# Replacing residues in an Fv directed at an antibiotic biosynthesis monooxygenase

One glutamate stood out on the target, an antibiotic biosynthesis monooxygenase from the Terrabacteria group. It projected from a helix into a cluster of antibody aromatics and an arginine.

Target sequence: MMVLARIRQGDEEQFEAAYAEVTAKVAGTPGHIRDELLRPTADDDRYILLSEWENTAAFLAWEDAPIHKQTTTPLRPYWAGAVERNIHEVAYSLKEI

Starting Fv: VH: EVQLEQSGAELMKPGASVKISCKATGYTFTRFFIEWIKQRPGHSLEWIGEIFPLTGRTYYNEKVKGKVTFTADASSNTAYMQLSSLTSEDSAVYYCARLNGLGHYWGQGTTLTVSS VL: DIELTQSPATLSVTPGDSVSLSCRASQSVGVYLHWYQQKSHESPRLLIKYASTSQSGIPSRFSGSGSGTDFTLSINSVETEDFGVYFCQQSHHFQKTFGGGTKLDIK

Backbone model:
Amino acid sequence: MMVLARIRQGDEEQFEAAYAEVTAKVAGTPGHIRDELLRPTADDDRYILLSEWENTAAFLAWEDAPIHKQTTTPLRPYWAGAVERNIHEVAYSLKEI
Amino acid sequence: EVQLEQSGAELMKPGASVKISCKATGYTFTRFFIEWIKQRPGHSLEWIGEIFPLTGRTYYNEKVKGKVTFTADASSNTAYMQLSSLTSEDSAVYYCARLNGLGHYWGQGTTLTVSS
Amino acid sequence: DIELTQSPATLSVTPGDSVSLSCRASQSVGVYLHWYQQKSHESPRLLIKYASTSQSGIPSRFSGSGSGTDFTLSINSVETEDFGVYFCQQSHHFQKTFGGGTKLDIK
């Protein structure tokens, strides 16, 4: 799960703090693995919100639950325009054991 | 190890205010919600609300709005709940807790007695 | 508010018996229902999260089932240490609510 979003100029610190609040509520949800927030660098002006789930069905079950909207509400004041939402499945991962 | 240590029992008169503390150790205090829960004798648990210490953002049970104020002090790793205009209905054990899917940790409880 | 109704209010059993405790929600809570045990003068302890997932360190004799509005906590072969009150709690809405509790008395 990936969300690409521009953040209102000057609100980056408040946005990152709101993201921490959201991840504190999502952690431990059935099927959830981890969340990561990626800051833009020289090539793009968008943040990337990565949310990793065991499968697409687990993510969609959480996204469709009423708690999803309530949990993500703190992020909404910071969007600078439309956000892009994409779901991808991991096709390959190298993990050293 | 995660521990939540609450302030001691309080005996108060009606109309007063009280502040109960909850000191957290063993984890990054600012990154997890602190929940507050009330339990009157012979009754079930009642969720009062929560605070996210990093932002100071609070969420209250609508039934207690105006009665309760949460604060958090990151420098001392301590969350606070203030109850105002105390009545006998406020007599209860109050818990702080860290409740999320990664782990559930409860304070030992603080007994508040409001007596005329 | 989402009301949680627990039954029975009190259950007396002999060690070794198996029991089921009921929790019914006034509206669907999906799988966002959790079970706690509280012994006298102690803080609550989480037993089951998200209807059926056992918390780490909880004896296997405890199990949960259900979804939507009807949920069950099962205790197979009750032990004397299981005495206490059992609460269900929902997290489907931001305003969390608890059931009225079931007291388990050991004969």

That glutamate was Glu21, one turn from Lys25. HC and LC mark the binder's heavy and light chains, each numbered sequentially; residues without a chain label are the target's. All structures and binding changes here were computed, not measured.

## HC G101R

HC Gly101 in CDR-H3 shared a backbone hydrogen bond with Ala27. With arginine there, predicted affinity fell sharply. The complex could no longer be modelled reliably, so there were no new contacts to read. Such a close backbone approach probably needed glycine's small size or flexibility.

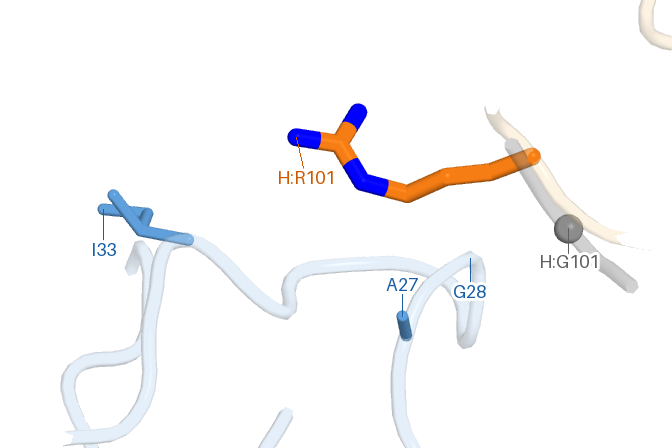
HC G101R near Ala27, Gly28 and Ile33, with the old side chain in gray, the new one in orange and target residues in blue. Dashes in these pictures mark polar contacts in a single prediction; a bond that most other predictions lack is treated as absent in the text.

## HC N100G

Next door, HC Asn100 only grazed Ala24. For the glycine candidate, predicted association was on par with the working design, which stayed unchanged. Glycine made no lasting contact and LC Tyr32 slipped off Ala65, suggesting that neither contact mattered much at this stage.

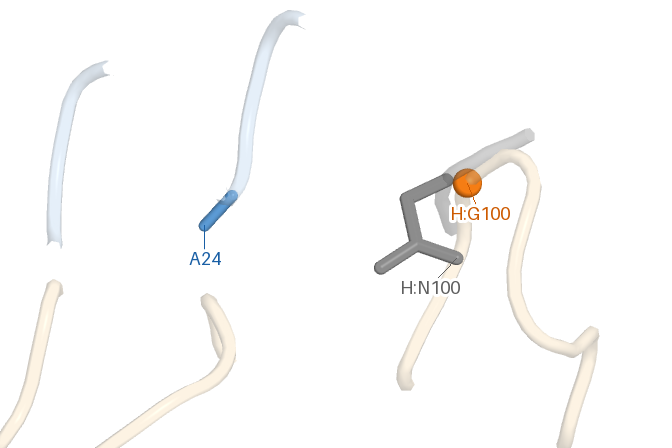
HC N100G beside Ala24.

## HC F52L

HC Phe52 in CDR-H2 lay across Ala20, Glu21 and Ala24. Carrying leucine, the binder was predicted to interact far more weakly, and no trustworthy binding geometry emerged. Small alanines leave a shallow helical surface, which a flat ring may cover better than a branched side chain.

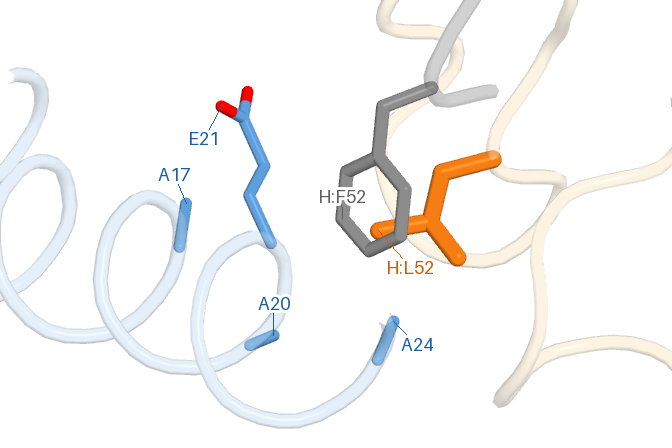
HC F52L facing Ala17, Ala20, Glu21 and Ala24.

## HC F52M

The same ring over Ala20, Glu21 and Ala24 was next replaced by methionine. The working design remained the better predicted binder. Methionine rested on Glu21 alone, and although HC Thr55 moved against that glutamate, HC Tyr59 lost its hydrogen bond to it. A flexible chain apparently imitated the ring better than leucine had, but incompletely.

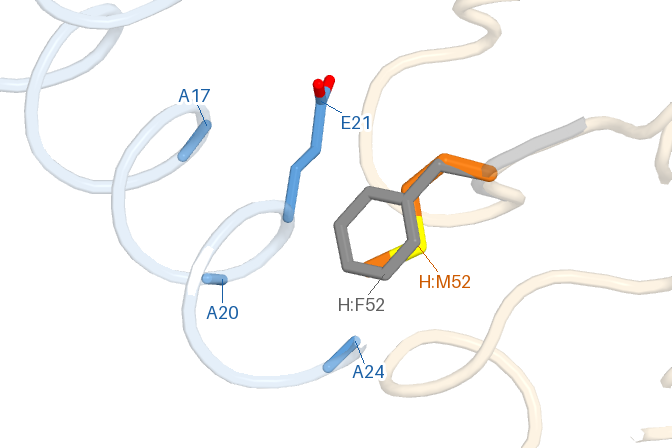
HC F52M with Ala17, Ala20, Glu21 and Ala24.

## HC R57V

HC Arg57 in CDR-H2 lay against Glu21 and formed a salt bridge with it. The valine form gripped about as tightly in the prediction and was not kept. Valine hardly reached Glu21, and LC Tyr32 lost Ala65. The bridge may have added little, since pairing charges also costs them hydration.

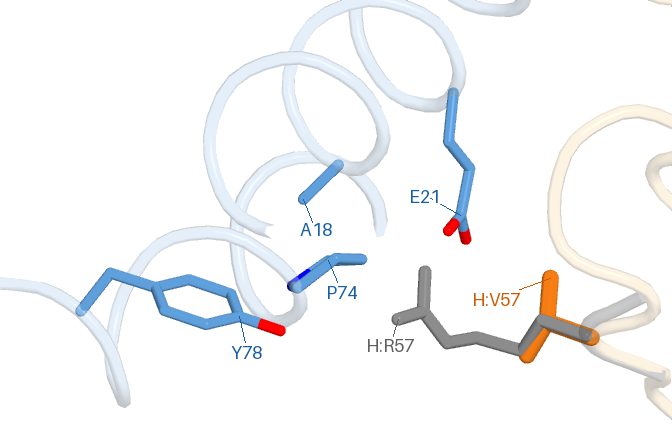
HC R57V among Ala18, Glu21, Pro74 and Tyr78.

## LC F94I

LC Phe94 in CDR-L3 leaned on Gln70 and hydrogen-bonded to it through its own backbone. The isoleucine variant was expected to bind about as tightly as the working design. Both contacts survived, so a ring seemed unnecessary, though phenylalanine stayed.

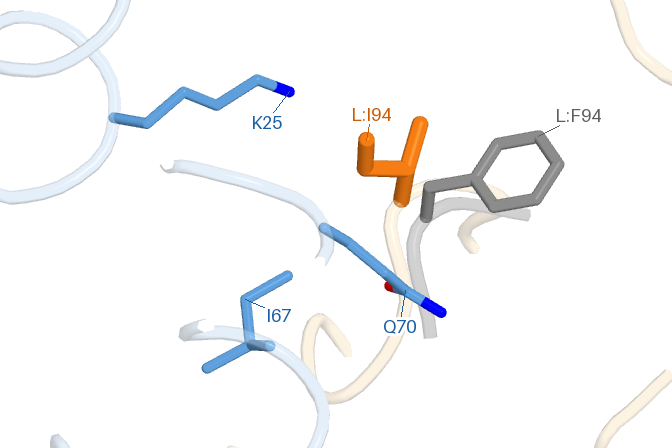
LC F94I near Lys25, Ile67 and Gln70.

## HC E50K

This replacement reversed the charge of HC Glu50, the CDR-H2 salt-bridge partner of Lys25. As a result, predicted affinity decreased. The new lysine found no steady partner, LC Tyr32 lost Ala65, and LC Lys96 no longer sat near Lys25. Any relief from separating those like charges apparently failed to repay the lost bridge.

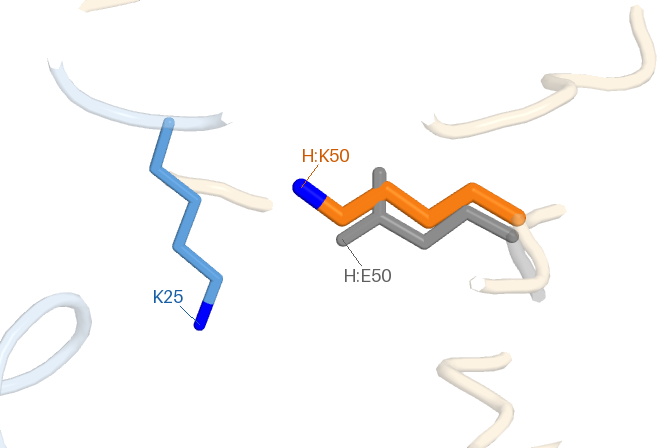
HC E50K opposite Lys25.

## LC F94D

LC Phe94, with its packing and backbone bond to Gln70, became aspartate. Modelled association was level with the working design, which was retained. Aspartate gave up Gln70 and formed a salt bridge with Lys25, plausibly an even trade.

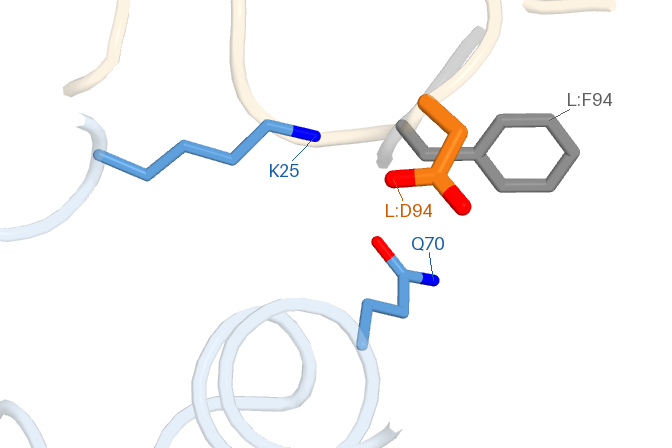
LC F94D with Lys25 and Gln70.

## HC R31K

HC Arg31 in CDR-H1 merely brushed Ala24. Carrying lysine, the binder formed a predicted interaction that roughly matched the working design's, and arginine stayed. Lysine brushed Ala24 too, as seemed reasonable for a charge-preserving swap at the rim.

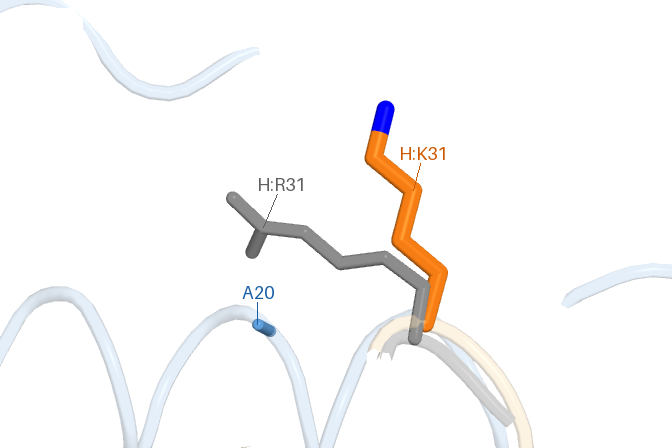
HC R31K near Ala20.

## LC F94A

Here the LC Phe94 side chain on Gln70 was cut back to a methyl group. The candidate was predicted to match the working design and was not adopted. The backbone bond to Gln70 persisted, and LC His93 settled against Pro66. With isoleucine, aspartate and alanine all tolerated, this position appeared to ask little of its side chain.

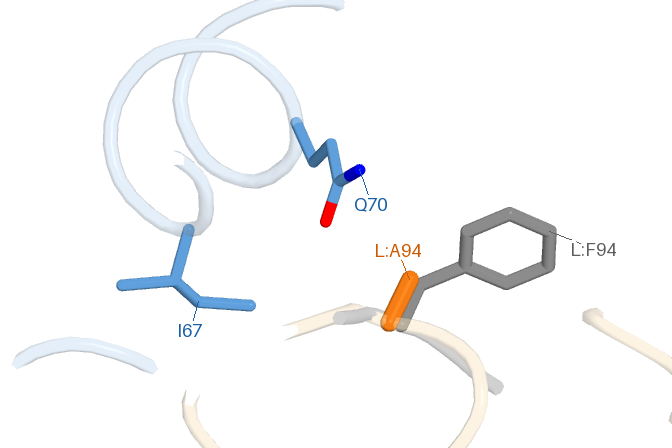
LC F94A beside Ile67 and Gln70.

## LC H93N

LC His93 in CDR-L3 made only glancing contact with Ile67 and Gln70. The asparagine form was predicted to grip more tightly and became the working design. Asparagine touched the same residues just as lightly, so the contacts did not explain the gain.

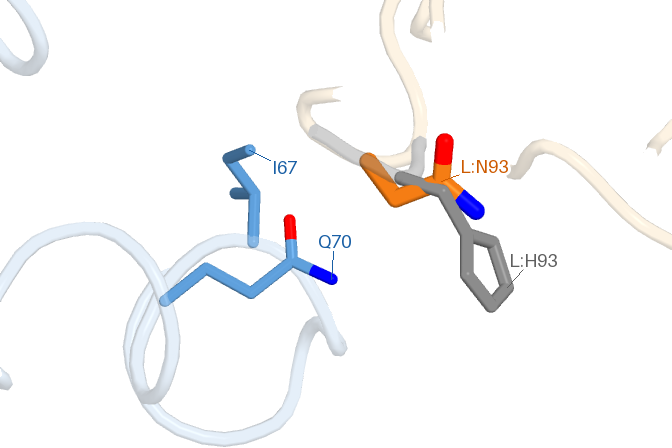
LC H93N next to Ile67 and Gln70.

## HC F52M with LC Asn93 in place

Methionine again replaced HC Phe52 over Ala20, Glu21 and Ala24. This time the variant was expected to bind about as tightly as the working design, though phenylalanine was retained. Methionine reached Ala20 as well as Glu21, and HC Thr55 both packed against Glu21 and hydrogen-bonded to it. HC Tyr59 again lost its bond to Glu21, and LC Tyr50 left Gly28.

The wider coverage and substitute hydrogen bond may explain why methionine cost less here, although how LC Asn93 could have brought that about was unclear.

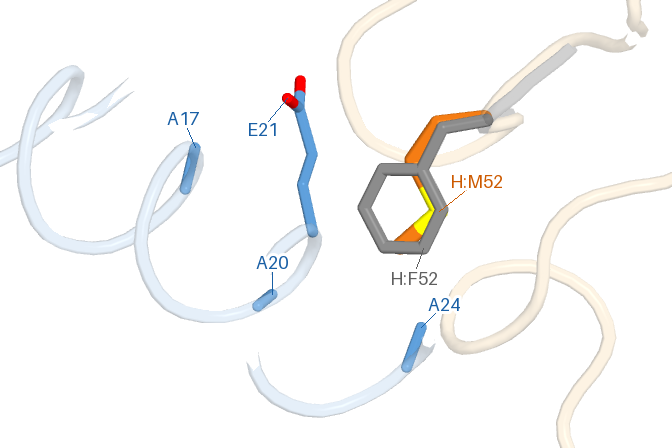
HC F52M in the LC Asn93 background, with Ala17, Ala20, Glu21 and Ala24.

## LC H92S

LC His92 in CDR-L3 rested against Pro66. With serine in its place, computed affinity increased, and the replacement was carried forward. The proline contact gave way to a hydrogen bond between the backbones of LC Ser92 and Ile67. A smaller side chain probably let the loop approach closely enough to form it.

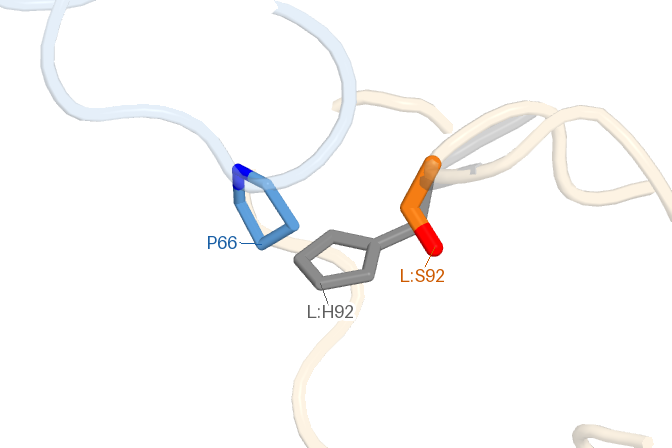
LC H92S beside Pro66.

## LC S54L

LC Ser54 in CDR-L2 had no regular contact with the target. For the leucine candidate, predicted association was on par with the working design, so serine stayed. Leucine made no contact either, presumably sitting too far away to bury its greasy surface against the target.

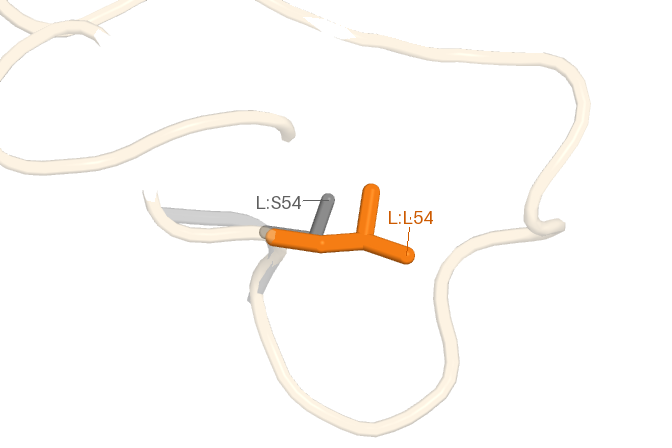
LC S54L, with no target residue close enough to draw.

## HC H104A

HC His104 in CDR-H3 likewise had no steady target partner. Carrying alanine, the binder formed a stronger predicted interaction and became the working design. Alanine did not engage the target either, leaving the gain unexplained by contacts. An indirect effect on the shape of CDR-H3 was one untested possibility.

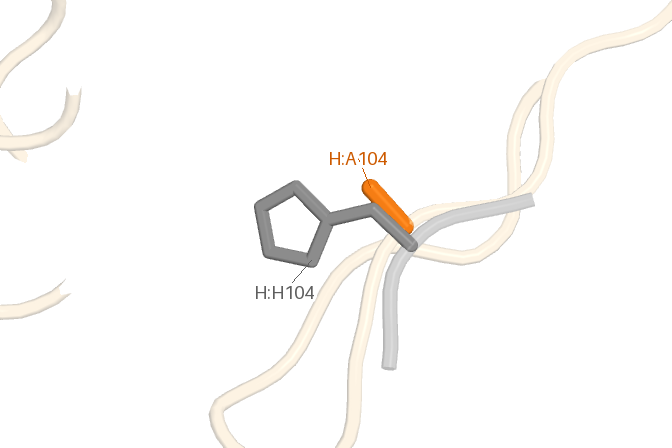
HC H104A, with no target residue within drawing range.

## HC L54D

HC Leu54 in CDR-H2 sat against Ala17. Compared with the aspartate candidate, the working design remained the better predicted binder. Aspartate only skimmed Ala17 and Ala20. Their methyl groups offer a carboxylate no partner, so the replacement likely lost hydrophobic packing and gained nothing.

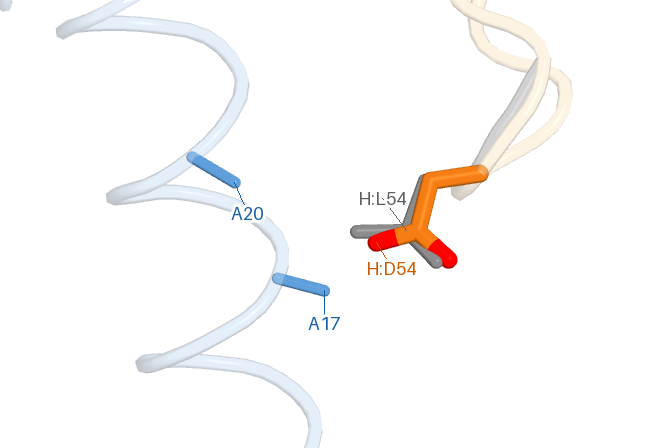
HC L54D facing Ala17 and Ala20.

## LC S92Y

Tyrosine replaced LC Ser92, whose backbone bonded to that of Ile67. This form gripped less tightly in the prediction and was dropped. Tyrosine lay against Pro66, as histidine had, and the backbone bond vanished. That both rings behaved alike supported the idea that bulk here held the loop away.

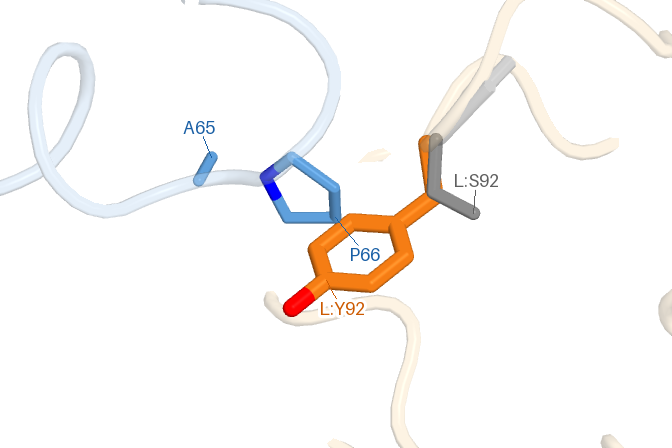
LC S92Y near Ala65 and Pro66.

## The resulting Fv and what the target favors

The best design combined LC H93N, LC H92S and HC H104A. It was predicted to bind far better than the starting Fv, with a confidently modelled interface.

Final Fv: VH: EVQLEQSGAELMKPGASVKISCKATGYTFTRFFIEWIKQRPGHSLEWIGEIFPLTGRTYYNEKVKGKVTFTADASSNTAYMQLSSLTSEDSAVYYCARLNGLGAYWGQGTTLTVSS VL: DIELTQSPATLSVTPGDSVSLSCRASQSVGVYLHWYQQKSHESPRLLIKYASTSQSGIPSRFSGSGSGTDFTLSINSVETEDFGVYFCQQSSNFQKTFGGGTKLDIK

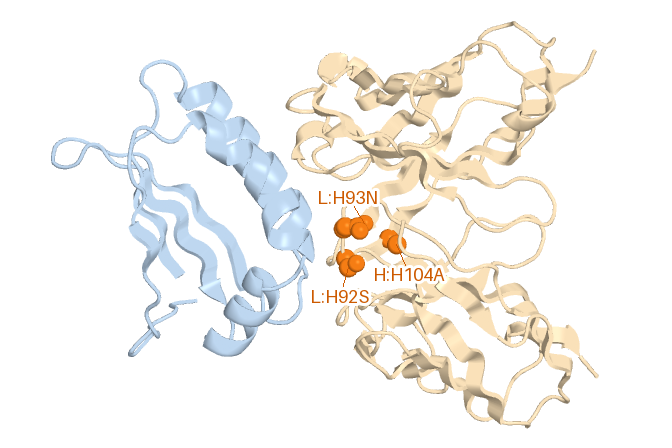
The whole final complex, with the target in pale blue, the binder in pale orange and the side chains changed from the start as orange spheres.

Along the Ala17 to Lys25 helix, the predictions favored nonpolar cover for the alanines and an acid for the lysine: phenylalanine at HC 52, leucine at HC 54 and glutamate at HC 50. Methionine at HC 52 sufficed in only one background. Where backbones met, they favored small residues, with glycine at HC 101 against Ala27 and serine at LC 92 against Ile67. Asparagine at LC 93 and alanine at HC 104 were preferred for reasons the contacts did not reveal.

HC Phe33, Thr55, Tyr59 and Leu102 and LC Tyr32 and Tyr50 also lined the interface, but were never varied. HC 57 and LC 94 tolerated the replacements tried despite their visible contacts. The changes to avoid, by these predictions, were bulk at HC 101 or LC 92, leucine at HC 52, a negative charge at HC 54 and a positive charge at HC 50.